The target is a DUF1905 domain-containing protein.

Target sequence: MEFVFSGRVIEWRGPAPYYFVRVPDEESADIREVAAMATYGWGVIPVEARVGEVEFATSLFPRDGGYLLPLKAAVRKPSGLTAGDDVTVEMTVRLHGPRSG

Starting minibinder: PLSEEELESLYRDFAYMVEKGIGVEEFLEYLRKKYPNLPESYINMYVYAYVKVKAGYRNKGLSLKEAINYAKDYFAEDGSKEAVRFLEEVEKYV

All structures and effects on binding here are a prediction model's best guesses, and none was measured.

Round 1 tried S80A, changing a binder loop serine that only brushed the target's A16 and Y18. This yielded a binder predicted to grip more firmly than the starting one, and it became the working design. The alanine made the same faint contacts, but nearby, binder Y74 gained a backbone hydrogen bond to target K72, and binder D78 settled against target A73. The benefit may therefore have been indirect, through better seating of helix 4.

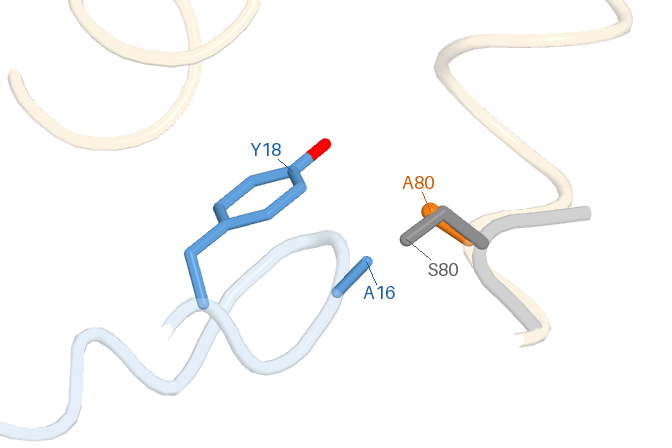
S80A beside target A16 and Y18, with the old side chain in gray, the new one in orange and target residues in blue. The close-ups each come from a single predicted structure, whose polar contacts are dashed; only those that persist from model to model count as bonds in the text.

Round 2 made R58E in helix 3, where the arginine lay against the target's W42. With this change, the modelled binder held about as firmly as the working design, so R58 stayed. The glutamate rested on target G43 instead. That a charge reversal mattered so little suggests a positive charge was not essential here.

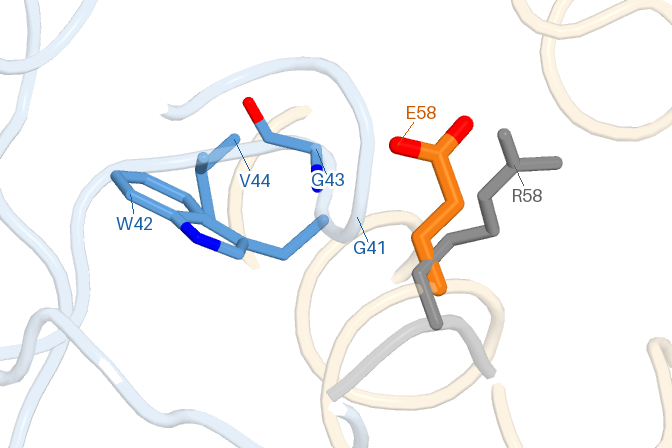
R58E with target G41, W42, G43 and V44.

Round 3 tested A55V, enlarging a helix 3 alanine that touched the target's terminal G101. The prediction put it behind the working design, and it was dropped. Valine only grazed target V44, S59 and S100. Its branched side chain, less suited to a helix than alanine's, may have carried a cost without adding useful packing.

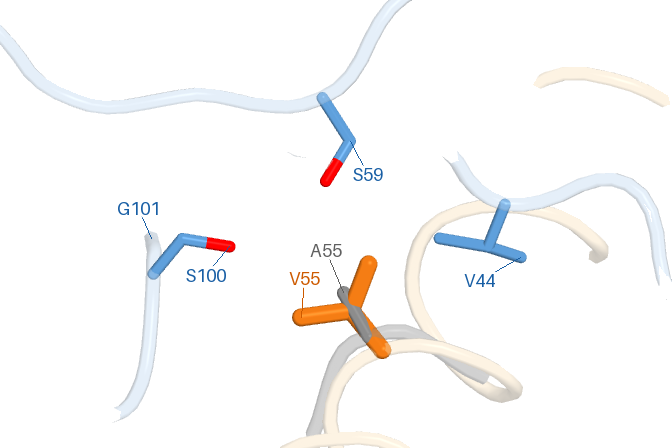
A55V with target V44, S59, S100 and G101.

Round 4 introduced N44K in helix 3, where the asparagine rested on target W12 and hydrogen-bonded to target R63. The resulting binder was expected to grip less firmly than the working design and was set aside. Lysine still reached W12, and binder V51 gained contact with target F61. However, a positive charge beside R63 replaced the hydrogen bond, which probably explains the setback.

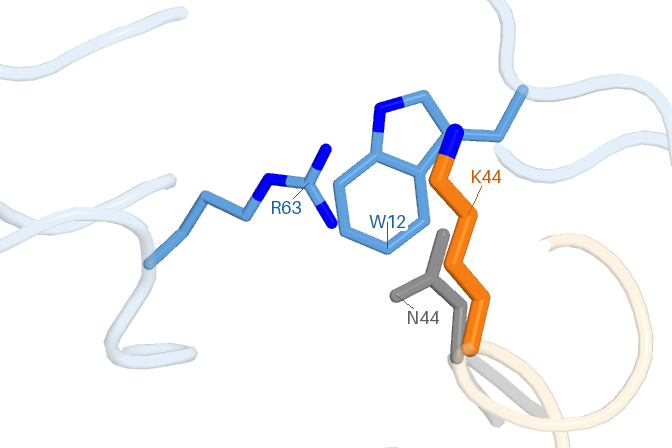
N44K with target W12 and R63.

Round 5 moved to helix 4 with D78E. The aspartate sat against target K72 and A73, hydrogen-bonded to the A73 backbone and formed a salt bridge with target R76. With glutamate, the binder was predicted to hold less firmly than the working design, so D78 remained.

The bond to A73 survived, but the salt bridge and the packing against A73 did not. Binder Y74 also let go of K72, and binder Y48 of target P70, although binder N59 picked up target G43. Since the charge was unchanged, the extra length likely disturbed the fit.

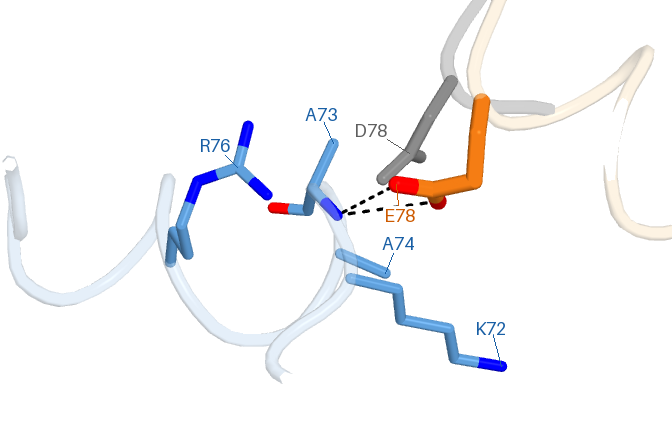
D78E with target K72, A73, A74 and R76.

Round 6 tried N59M in helix 3, where the asparagine had only glancing contacts with target V44, P46, S59, R99 and S100. It came out behind the working design in the prediction and was discarded. Methionine did lean on P46, so the contacts offer no clear explanation, though the spot may suit a polar group better.

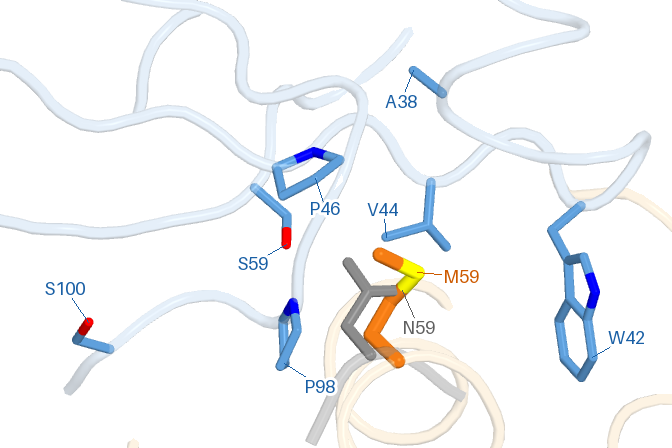
N59M amid target residues including W42, V44, P46 and S59.

Round 7 made Y70F, removing the hydroxyl from a helix 4 tyrosine that skimmed target G101. This gave a computed grip about as firm as the working design's, and the tyrosine was retained. Phenylalanine sat more snugly against G101, but apparently neither that contact nor the hydroxyl counted for much.

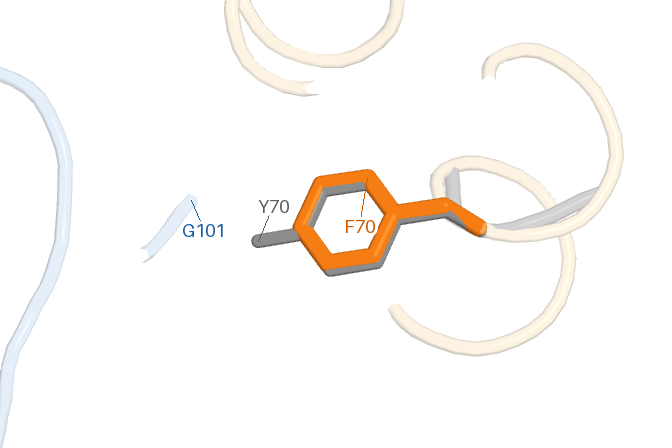
Y70F beside target G101.

Round 8 paired two helix 3 changes, V51A/K54V. The valine had lightly touched target V44, S59, L60 and P62, while the lysine lay against target G43 and V44. With both changes, the modelled binder held the target more firmly, and the pair joined S80A in the working design.

A51 now met target F61, V54 nestled against target W42 and V44, and binder V24 gained a backbone-to-backbone hydrogen bond with W42. Shorter, nonpolar side chains may have let this target loop draw closer, though neither change can be credited alone.

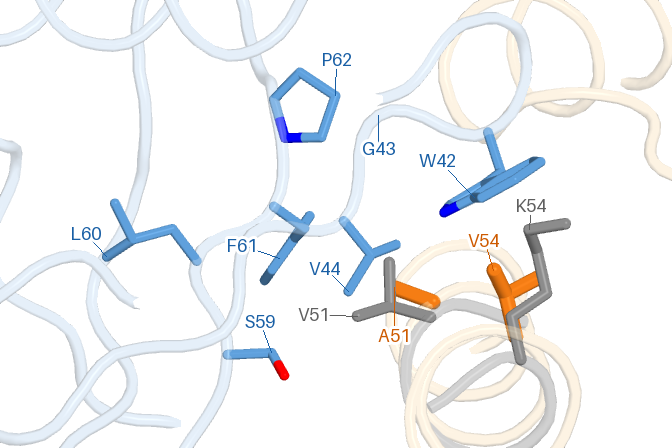
V51A/K54V with target W42 to V44 and S59 to P62.

Round 9 tested N44A, again replacing the binder asparagine that touched target W12 and bonded to target R63. The prediction placed it behind the working design, and it was not kept. Alanine preserved the W12 contact but could not supply the hydrogen bond. Lysine had lost that same bond, which points to it as a reason asparagine fitted here.

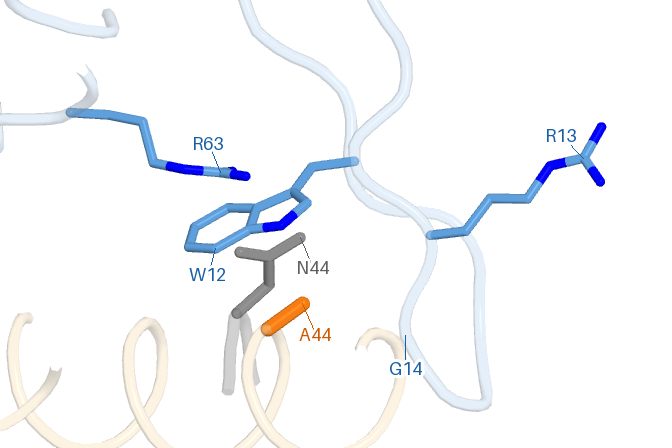
N44A with target W12, R13, G14 and R63.

Round 10 combined R32P/V54A. Binder R32, in helix 2, sat near the similarly charged target R63, and binder V54 touched target W42 and V44. The pair yielded a weaker predicted grip than the working design's and was dropped.

Neither new residue kept a stable contact with the target, and binder E40 lost its salt bridge to R63, although binder V47 reached target W12. Alanine was probably too short for its hydrophobic patch, and proline may have distorted helix 2. Either could account for the result.

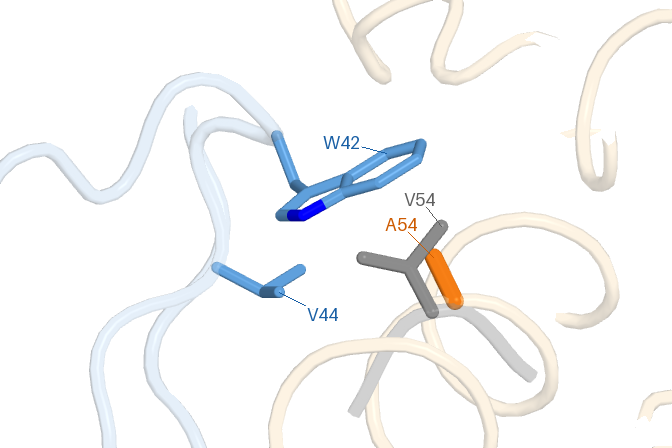
V54A with target W42 and V44.

Round 11 made E40P, replacing the glutamate early in helix 3 that formed the salt bridge with target R63. With proline there, the binder was expected to hold more firmly, and the change entered the working design.

P40 had no lasting contact with the target, while binder A80 now pressed against target Y18. The local contacts do not explain the gain. One possibility is that proline, often comfortable in a helix's first turn, steadied the start of helix 3.

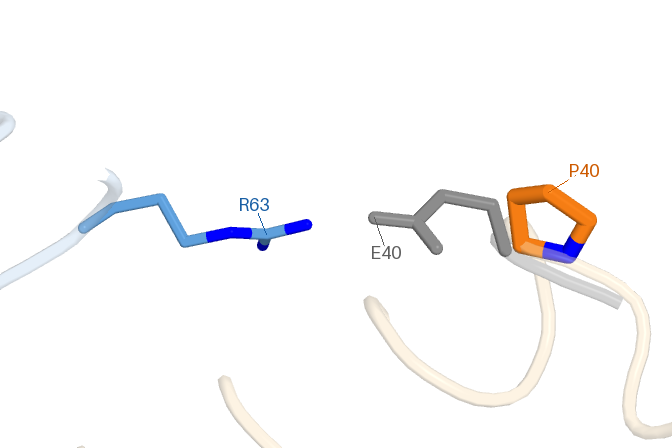
E40P near target R63.

Round 12 tried S41L/Y74Q. Binder S41, in helix 3, grazed target R13, G14 and P15, while Y74, in helix 4, held target K72 through packing and a backbone hydrogen bond. The pair came out far behind the working design in the prediction and was rejected.

Leucine settled on G14 and binder N59 on target P46, but glutamine scarcely reached K72, and binder D78 lost its packing against target A73. Removing the aromatic ring beside the lysine is a plausible cause, though the leucine may share the blame.

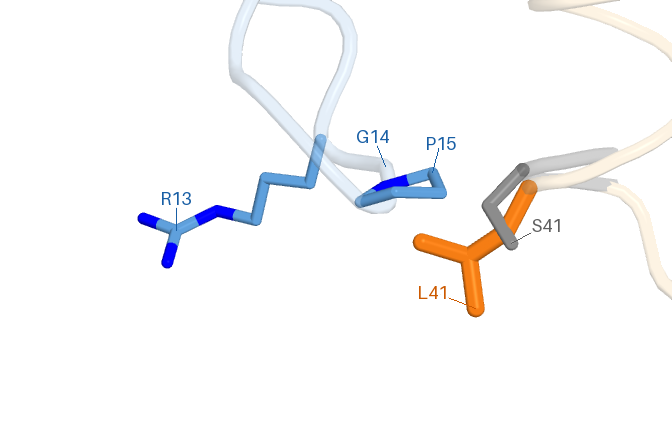
S41L with target R13, G14 and P15.

Round 13 tested A55N/D78W. Binder A55 made slight contact with target V44 and S59, while D78 lay against target K72 and A73 and bonded to the A73 backbone. This produced a binder predicted to grip far less firmly than the working design, and neither change was kept.

The binder could not be placed reliably, so its new contacts are unknown. Tryptophan seems a poor match for a site where even glutamate fared worse, but A55N may also have contributed.

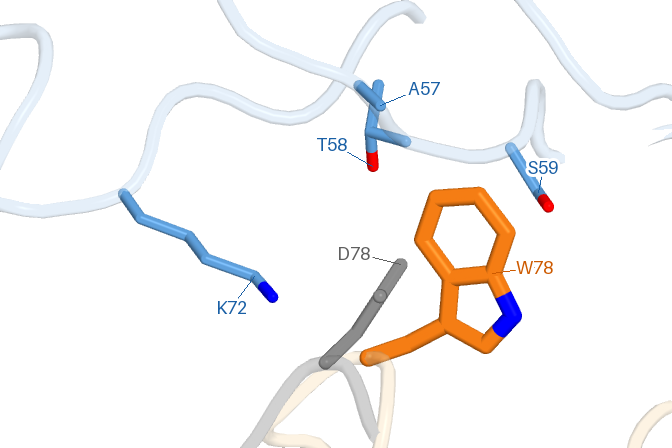
D78W with target A57, T58, S59 and K72, the old binder overlaid on the new pose.

Round 14 made S41E/Y74W, replacing the binder serine that skirted target R13 to P15 and the tyrosine that engaged target K72. With these changes, the modelled binder held less firmly than the working design, which stayed as it was.

Glutamate touched target G14, tryptophan kept both K72 interactions and added target P70, and binder N59 met target W42. These added contacts leave the setback unexplained. Both variants that enlarged S41 fared worse, hinting at limited room, but both also changed Y74.

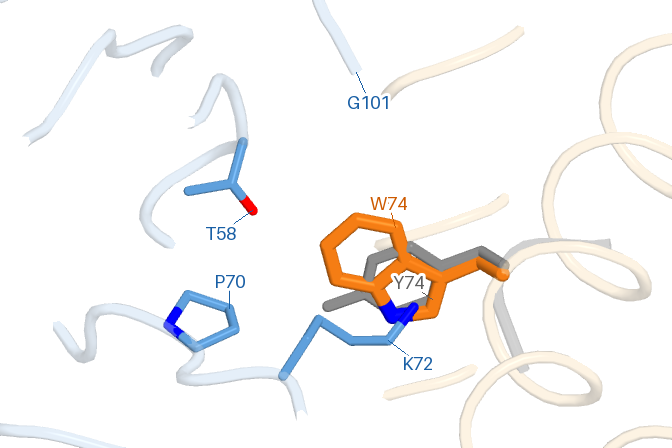
Y74W with target T58, P70, K72 and G101.

Round 15 paired L28W/N44M. Binder L28, in helix 2, leaned on target R63, while binder N44 bonded to that arginine and touched target W12. The prediction left this variant far behind the working design, and it was abandoned.

Tryptophan reached target F61 as well as R63, methionine spread across target W12, F20 and F61, and binder R32 no longer sat near R63. Yet the hydrogen bond to R63 was gone, as with every N44 replacement. That loss probably hurt, perhaps compounded by the tryptophan's bulk.

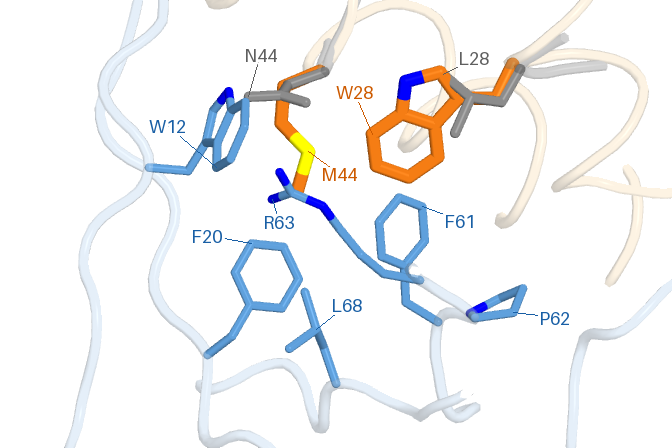
L28W/N44M with target residues including W12, F20, F61 and R63.

Round 16 tried R58K, replacing the helix 3 arginine that rested on target W42. It yielded a computed grip about level with the working design's and was not adopted. Lysine lay against W42 too. Together with the glutamate result, this suggests a position tolerant of long side chains of either charge.

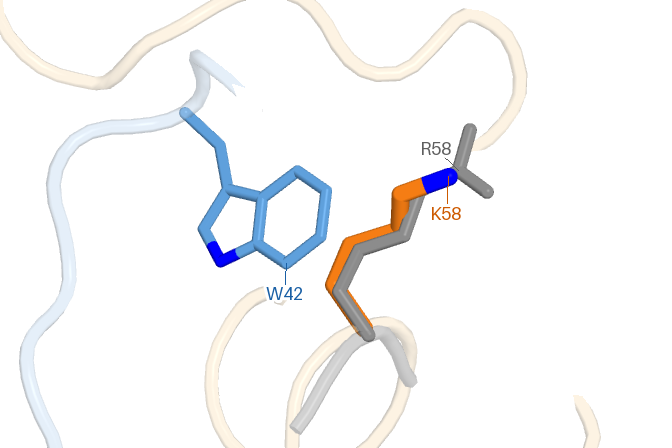
R58K beside target W42.

Round 17 made F75V in helix 4, where the phenylalanine sat against target Y18. With valine, the binder was predicted to hold far less firmly than the working design, so F75 stayed.

Valine hardly reached Y18, binder Y74 lost its backbone bond to target K72, and binder D78 lost its packing against target A73. New contacts from binder M45, V47 and Y74 to target A16, F61 and T58, respectively, did not compensate. The large ring likely both covered Y18 and kept helix 4 in position.

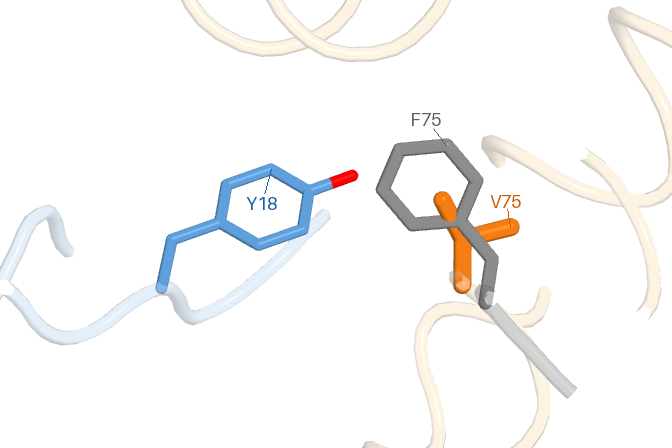
F75V beside target Y18.

The best design overall carried E40P/V51A/K54V/S80A. It was predicted to bind far better than the starting binder, with a confidently modelled interface.

Final sequence: PLSEEELESLYRDFAYMVEKGIGVEEFLEYLRKKYPNLPPSYINMYVYAYAKVVAGYRNKGLSLKEAINYAKDYFAEDGAKEAVRFLEEVEKYV

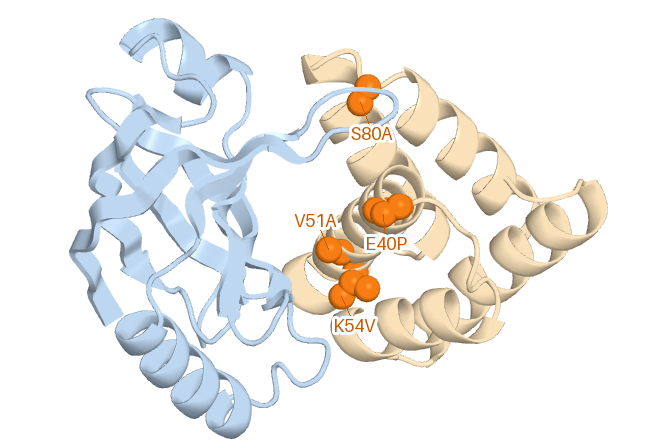
The final complex, with the target in pale blue, the binder in pale orange and side chains that differ from the start as orange spheres.

Against this target, the predictions favor a binder that meets aromatic residues with rings of its own. Binder F75 on target Y18 has the clearest support. Binder Y48 spans target Y18, F20, F61 and P70 and looks central, though it was never varied. Around this core, they favor short, well-placed polar groups: asparagine at binder position 44 to bond with target R63, and aspartate at 78 beside target K72 and A73. Tyrosine at 74 also appears to suit K72, although it was only changed together with S41.

Compact nonpolar side chains did well as a pair, with binder A51 against target F61 and binder V54 against target W42 and V44. Alanine at 80 and proline at 40 were favored too, possibly for how they position the helices, while binder positions 58 and 70 tolerated the changes tried. The predictions argue against shrinking the binder's F75, lengthening D78, giving up N44's hydrogen bond, enlarging A55 or putting methionine at 59, even when such changes create new contacts.